# Substitutions in a nanobody against the NrdR ATP-cone domain

The target was the ATP-cone domain of the transcriptional repressor NrdR from Shewanella loihica.

Target sequence: PRVVKQDGSRQPFDEDKLRGGMLRAVEKRPVSMDEIEQALSKIKSTLRATGEREVTSKMIGNLMMDHLVNLDKVAYIRFASVYRAFEDVSE

Starting nanobody, numbered sequentially along the chain: EVQLVESGGRLVRTGGSLRLSCAASGRVDSIPIMGWFRQAPGKEREVVAAIIPSDGIAWHADFVKGRFTISRDNAKNTVYLQMNSLKPEDTAVYYCAALVKRSPLYYFGYWGQGTQVTVSS

Predicted complex (target, then binder):
């Protein structure tokens, strides 16, 4: 799908940006690469299953939060409190 | 609806301590995160610390590490911010906020009125 950013602009979904954003979200936390890759796979599967042509940066951020709460609650709190959307963590 | 009321802000000297309280009322049983934010004159609002009320797991911003501690008392639906070793740069209005989860959205949708903390040299 395409990503609608907070300013209304659009860009293609980039798996490397998603991976980078997730790695930044759990930075310095005890989360294994296997756990991260599983979460990334599930996020991508969820986006594909919706069938939507576009998703907002906020929707991707919310999907990340749904997985972060199970990966590491401190990362979850930090993401929710510091970042506003996927683009805030992936830039 | 959730209502948040902060209290405890006042003038203190550098090196002093202060405890802020945030009493929550209304539909409080499903709040995923409560947090303390602050805003100094001319600066953007910034998060200080946050906590998951259900299990007490907390996070603190690096600029307050070792000095501030967020905690909760679920019997009173109250979240606290213990502030030690205060510095003039901690002078700000401190706000309590609660996260709203309305799938698929997360946002801090409930805010208190703020409580002024002033740290004198």
């Amino acid at each position: 799908p395409r990503v609608v950013k907070q300013d209304g602009s659009r860009q293609p979904f980039d798996e490397d940006k998603l991976r980078g954003g997730m790695l930044r979200a759990v930075e310095k936390r005890p989360v294994s690469m296997d756990e991260i890759e599983q979460a990334l796979s599930k996020i991508k599967s969820t986006l594909r299953a919706t069938g939507e042509r576009e998703v907002t940066s906020k929707m991707i951020g919310n999907l990340m939060m749904d997985h972060l709460v199970n990966l590491d609650k401190v990362a979850y709190i930090r993401f929710a409190s510091v970042y506003r959307a996927f683009e805030d963590v992936s830039e | 609806e959730v209502q948040l009321v902060e209290s405890g802000g006042r003038l203190v000297r550098t090196g002093g301590s202060l405890r802020l309280s945030c009493a929550a009322s209304g539909r409080v049983d499903s709040i995923p995160i409560m947090g303390w934010f602050r805003q100094a004159p001319g600066k953007e609002r910034e998060v200080v610390a946050a906590i998951i009320p259900s299990d007490g797991i907390a996070w603190h911003a690096d600029f307050v590490k070792g000095r501030f501690t967020i905690s909760r008392d679920n019997a009173k639906n109250t979240v606290y911010l213990q502030m030690n070793s205060l510095k003039p740069e901690d002078t700000a209005v401190y706000y309590c906020a609660a996260l709203v989860k309305r799938s698929p959205l997360y946002y801090f949708g409930y805010w208190g009125q703020g409580t002024q903390v002033t740290v004198s040299s």

All structures and binding outcomes were computed predictions, not measurements.

## 1. A58→I

With A58→I in the binder's CDR2, predicted affinity roughly matched that of the starting design, which remained the current lead. Alanine and isoleucine alike only grazed target V74 and I77. The extra hydrophobic bulk apparently found little to bury at this fringe position.

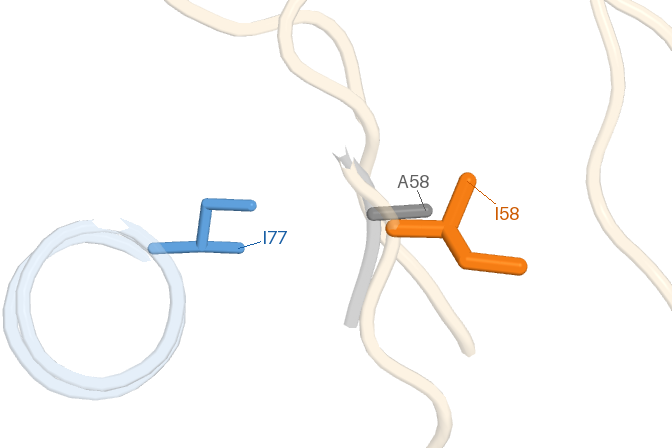
Binder A58→I is shown with target I77, with the old side chain gray, the new one orange and the target residue blue. The close-ups each come from a single predicted structure, whose polar contacts are dashed; a bond that most other predictions lack is treated as absent in the text.

## 2. A50→S, I52→E, Y106→D

The modelled grip loosened with A50→S and I52→E in CDR2 and Y106→D in CDR3, and the variant was dropped. S50 hydrogen-bonded to target S81, which alanine had only brushed. E52 formed a salt bridge with target K73 but gave up isoleucine's packing against Y76 and I77. Y106 had rested on target N62 and M65 and hydrogen-bonded to N62 and D66, whereas aspartate scarcely reached N62.

The pose also shifted. The new polar bonds probably could not repay the lost packing, though no substitution was isolated.

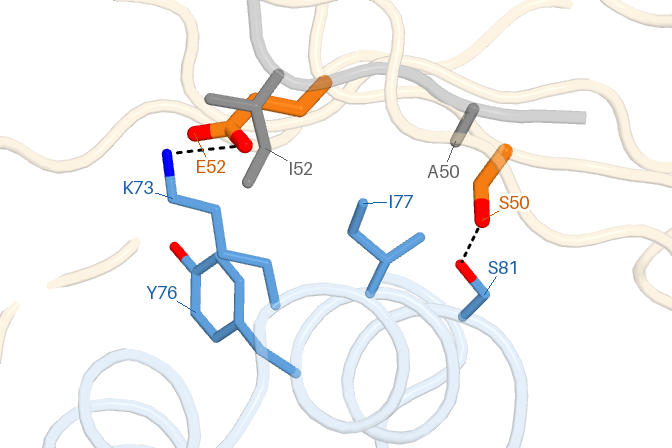
Binder I52→E and A50→S are shown with target K73, Y76, I77 and S81.

## 3. A50→F, I52→Y, A58→Y

The CDR2 variant A50→F, I52→Y, A58→Y was predicted to engage the target far less strongly than the current lead and was set aside. The model could not place it reliably. Both alanines and I52 had lain beside target I77, so three aromatic rings may have overcrowded that helix face.

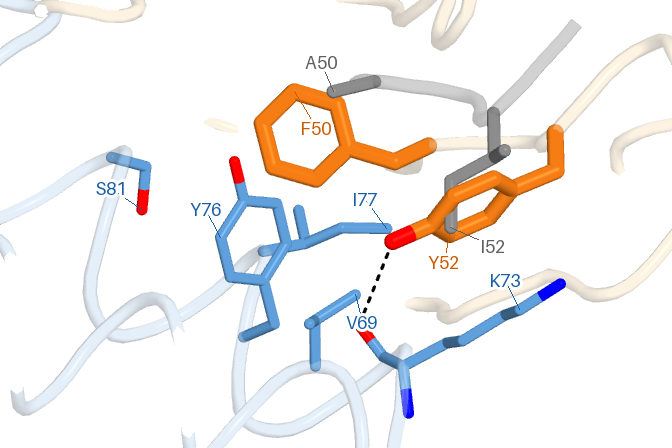
Binder I52→Y and A50→F appear beside target V69, K73, Y76, I77 and S81.

## 4. L105→D

The CDR3 variant L105→D was expected to bind more avidly and became the current lead. Leucine had made only glancing contact with target N62. Aspartate hydrogen-bonded to it and packed against target K58. A short carboxylate plausibly suited this polar patch, where an amide can donate a hydrogen bond and a lysine supplies positive charge.

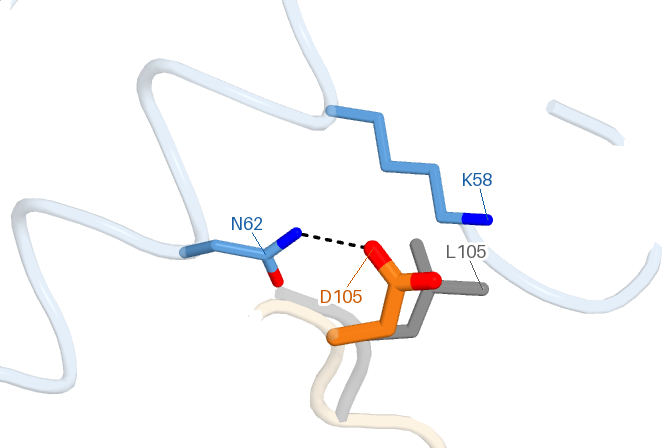
Binder L105→D is shown with target K58 and N62.

## 5. W59→D, Y106→I, F108→Y

By the model's reckoning, W59→D in CDR2 with Y106→I and F108→Y in CDR3 made a far weaker binder, so the current lead stood. No trustworthy complex emerged. Previously, W59 had covered target V74, I77, R78 and V82, Y106 had engaged target N62, M65, D66 and R84, and F108 had lain against target A80, S81 and A85. Putting a small acid on a mostly hydrophobic patch was a likely cost, but the three effects could not be separated.

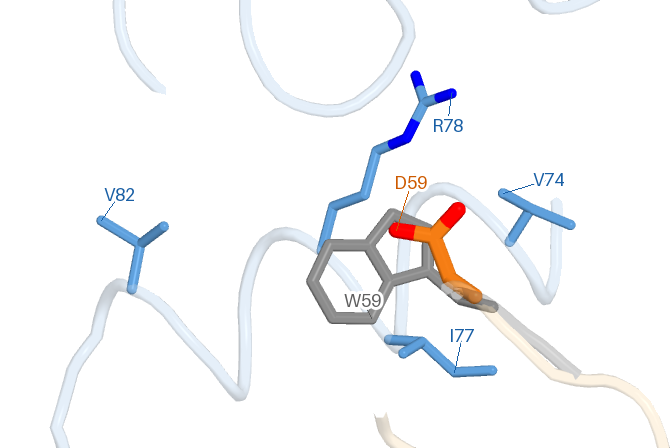
Binder W59→D is shown with target V74, I77, R78 and V82.

## 6. F108→W

When F108→W was applied in CDR3, predicted binding strengthened slightly, and the variant became the current lead. Tryptophan kept phenylalanine's packing against target A80, S81 and A85 and added a hydrogen bond to the A80 backbone. The indole NH, a donor that phenylalanine lacks, probably explained the small gain. Meanwhile, binder D105 lost its packing against target K58.

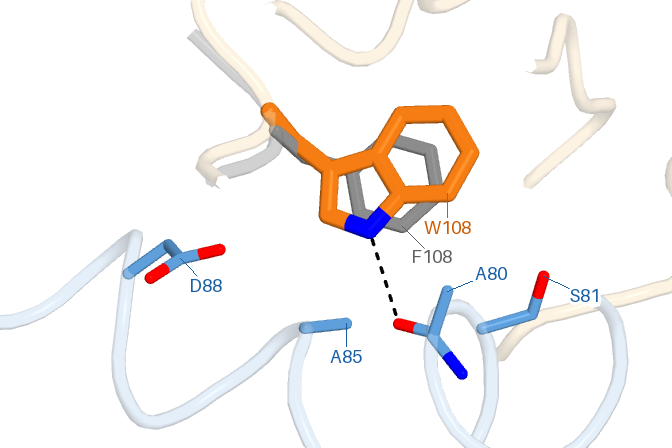
Binder F108→W appears with target A80, S81, A85 and D88.

## 7. I57→T, S103→G, G109→A

With I57→T in CDR2 and S103→G and G109→A in CDR3, computed affinity stayed about level with the current lead, and none was carried forward. Threonine retained isoleucine's contact with target K73 and also reached I77, suggesting that a smaller branched side chain could serve. Binder positions 103 and 109 made no lasting target contact before or after.

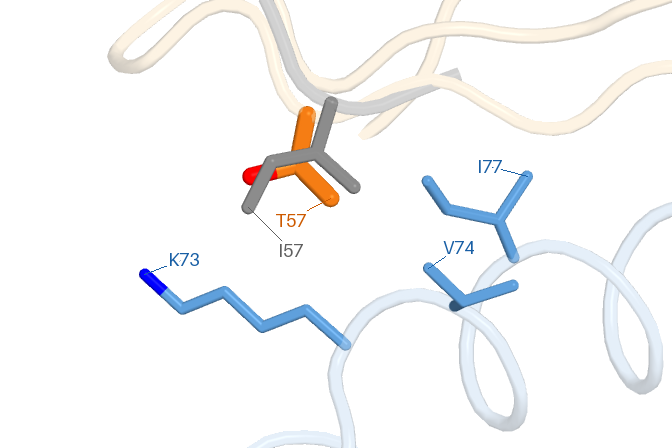
Binder I57→T is shown with target K73, V74 and I77.

## 8. A50→E, D105→W, W108→Y

The predicted grip loosened greatly with A50→E in CDR2 and D105→W and W108→Y in CDR3, and the variant was discarded. It had no dependable pose, so any explanation was tentative. The substitutions put a charge near target I77 and replaced the residues that had hydrogen-bonded to target N62 and A80. Any of these might have contributed.

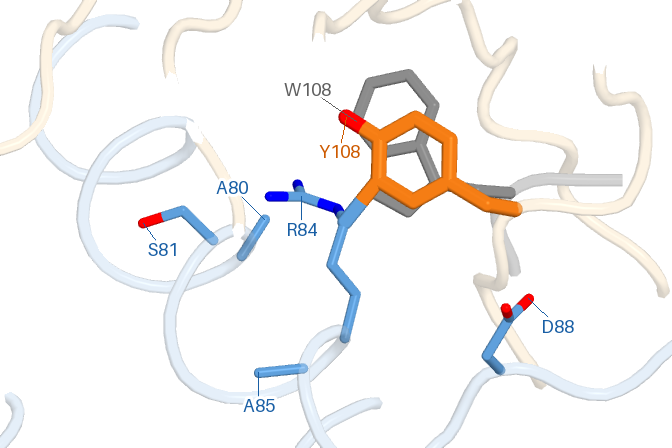
Binder W108→Y is shown with target A80, S81, R84, A85 and D88.

## 9. I52→L

The CDR2 variant I52→L was modelled as engaging the target less strongly than the current lead and was not kept. Leucine met target K73, Y76 and I77, just as isoleucine had. Elsewhere, binder framework residue V47 lost target V82, while CDR3 gained contacts with target F86 and E87. These changes did not clearly explain the decline.

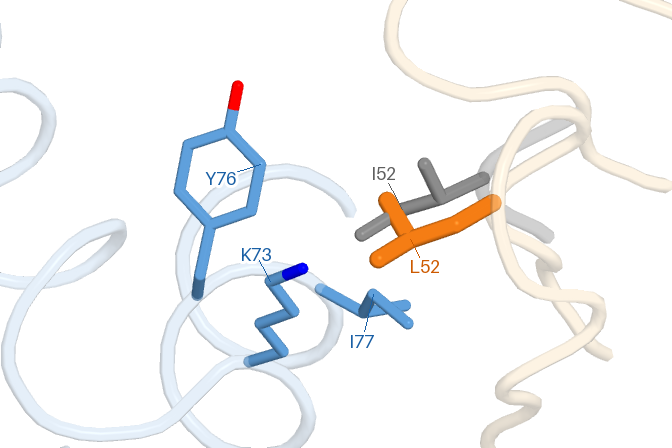
Binder I52→L appears beside target K73, Y76 and I77.

## 10. I52→W

The I52→W variant was expected to bind far less avidly, leaving the current lead in place. The model found no convincing arrangement for the complex. Isoleucine had nestled against target K73, Y76 and I77, where a rigid indole was probably too large. This fitted the result of variant 3, which included tyrosine here.

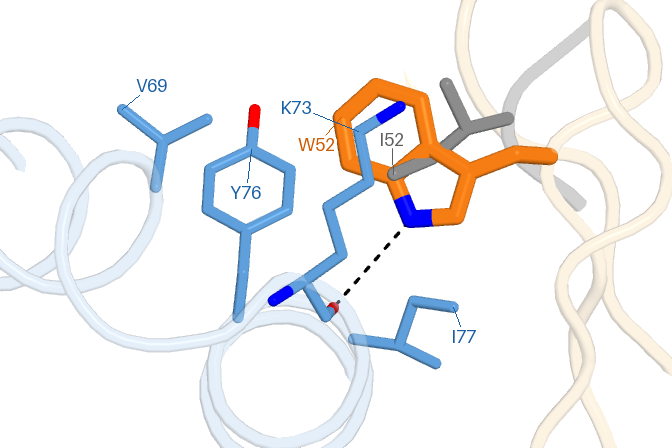
Binder I52→W is shown with target V69, K73, Y76 and I77.

## 11. P32→L, I52→L, G109→A

By the model's reckoning, P32→L in CDR1, I52→L in CDR2 and G109→A in CDR3 made a slightly stronger binder, and all three entered the current lead. Their own contacts were unchanged: position 32 skimmed target Y76, position 52 lay against target K73, Y76 and I77, and position 109 had no steady partner.

The gains appeared elsewhere. Binder L99 packed against target M65, binder K101 formed a salt bridge with target D66, and binder D105 regained target K58. The loops may have settled differently. Since I52→L alone had been unfavorable and G109→A had been part of a neutral variant, credit could go only to the combination.

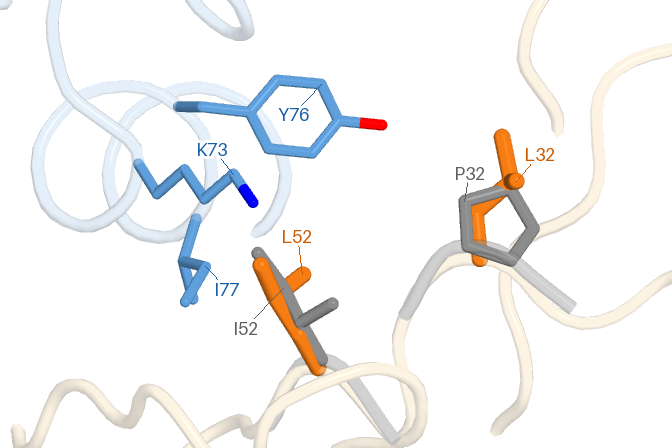
Binder I52→L and P32→L are shown with target K73, Y76 and I77.

## 12. D105→F

When D105→F was applied in CDR3, predicted binding weakened, and the current lead kept its aspartate. Phenylalanine spread over target K58, M59 and N62 but lacked aspartate's hydrogen bond to N62. Binder V47 and W59 also lost target V82, and binder L99 lost target M65. Broader local packing seemed a poor exchange for the polar match.

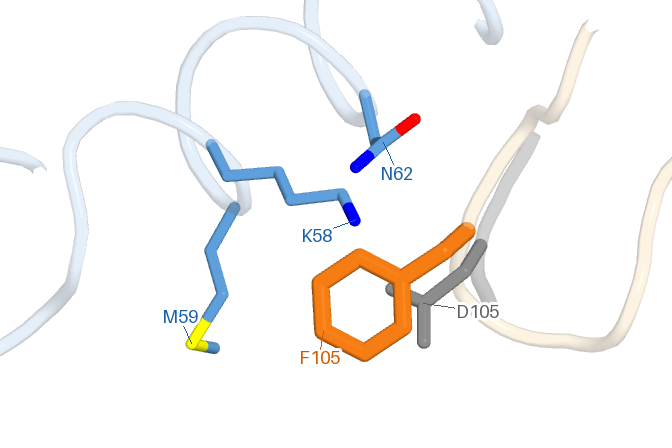
Binder D105→F appears with target K58, M59 and N62.

## 13. D105→L

With the reversion D105→L, computed affinity fell below that of the current lead, and aspartate again stayed. Like phenylalanine, leucine lay against target K58, M59 and N62 without the hydrogen bond. Binder L99 lost target M65, and binder Y106 lost its backbone bond to target R84. Together with variants 4 and 12, this suggested that hydrogen bonding or charge mattered more here than hydrophobic surface.

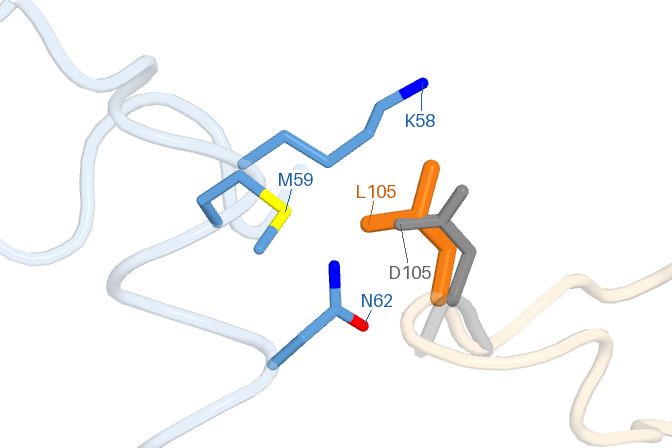
Binder D105→L is shown with target K58, M59 and N62.

## 14. L99→W

The modelled grip of the CDR3 variant L99→W loosened sharply, and it was not carried forward. Leucine had touched target M65, while tryptophan also reached target A80 and R84 and hydrogen-bonded to Y76. Other contacts appeared too, although binder V47 lost target V82 and binder W59 lost target V74. The bulky ring may have disturbed the surrounding fit, but the contacts alone did not explain so large a drop.

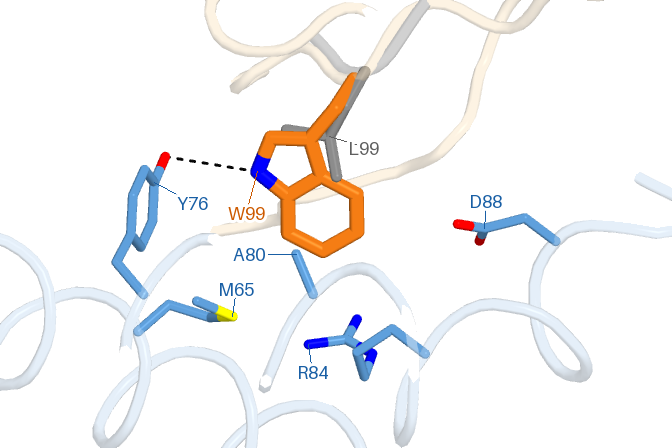
Binder L99→W is shown with target M65, Y76, A80, R84 and D88.

## 15. W108→I

The CDR3 variant W108→I was predicted to engage the target far less strongly than the current lead and was dropped. The pose shifted, leaving isoleucine against target E91, without tryptophan's packing along target A80, S81 and A85 or its bond to the A80 backbone. New contacts with target F86 did not compensate. A broad aromatic ring seemed necessary to seat this part of CDR3 on the helix.

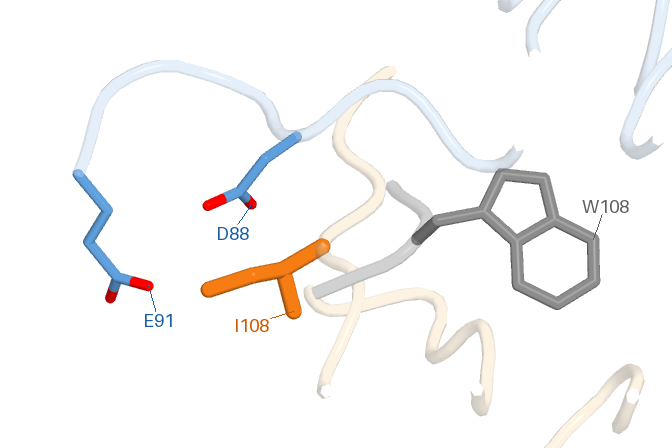
Binder W108→I is shown with target D88 and E91, with the old binder laid onto the new pose.

## The final design

The best design was variant 11, carrying P32→L, I52→L, L105→D, F108→W and G109→A. Its interface was confidently modelled, and its predicted binding was far better than the starting design's.

Final sequence: EVQLVESGGRLVRTGGSLRLSCAASGRVDSILIMGWFRQAPGKEREVVAAILPSDGIAWHADFVKGRFTISRDNAKNTVYLQMNSLKPEDTAVYYCAALVKRSPDYYWAYWGQGTQVTVSS

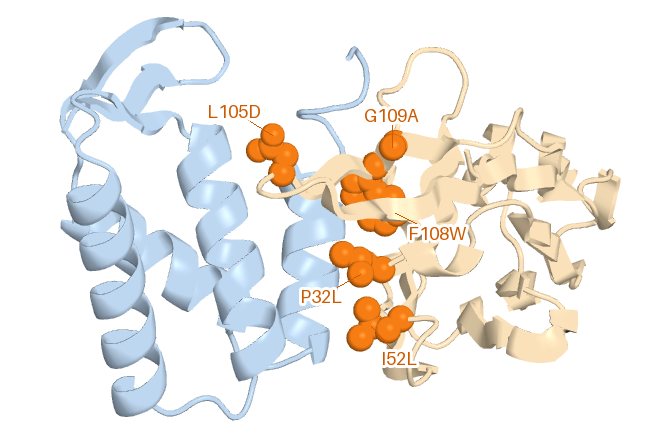
The whole final complex is shown with the target pale blue, the binder pale orange and the side chains that differ from the start as orange spheres.

## What the target wants from a binder

The predictions favored hydrophobic cover for the target's helical stretch from K73 to V82, supplied by binder I33, V47, L52, I57 and W59, with binder D55 pairing with target K73. Position 52 suited a medium aliphatic side chain, with leucine coming out ahead only alongside P32→L and G109→A. Position 108 favored an aromatic ring, preferably tryptophan with its bond to the target's A80 backbone.

Along the more polar target stretch from K58 to D66, the predictions favored aspartate at binder position 105 over leucine or phenylalanine. Beside it, binder L99 and Y106 covered target M65, while binder K101 and Y106 gave target D66 polar partners.

The changes to avoid were tryptophan at binder position 52 or 99, a hydrophobic residue at 105 and isoleucine at 108. Combinations that crowded CDR2 with rings or replaced W59 or Y106 also fared poorly. Added contacts alone did not ensure better predicted binding.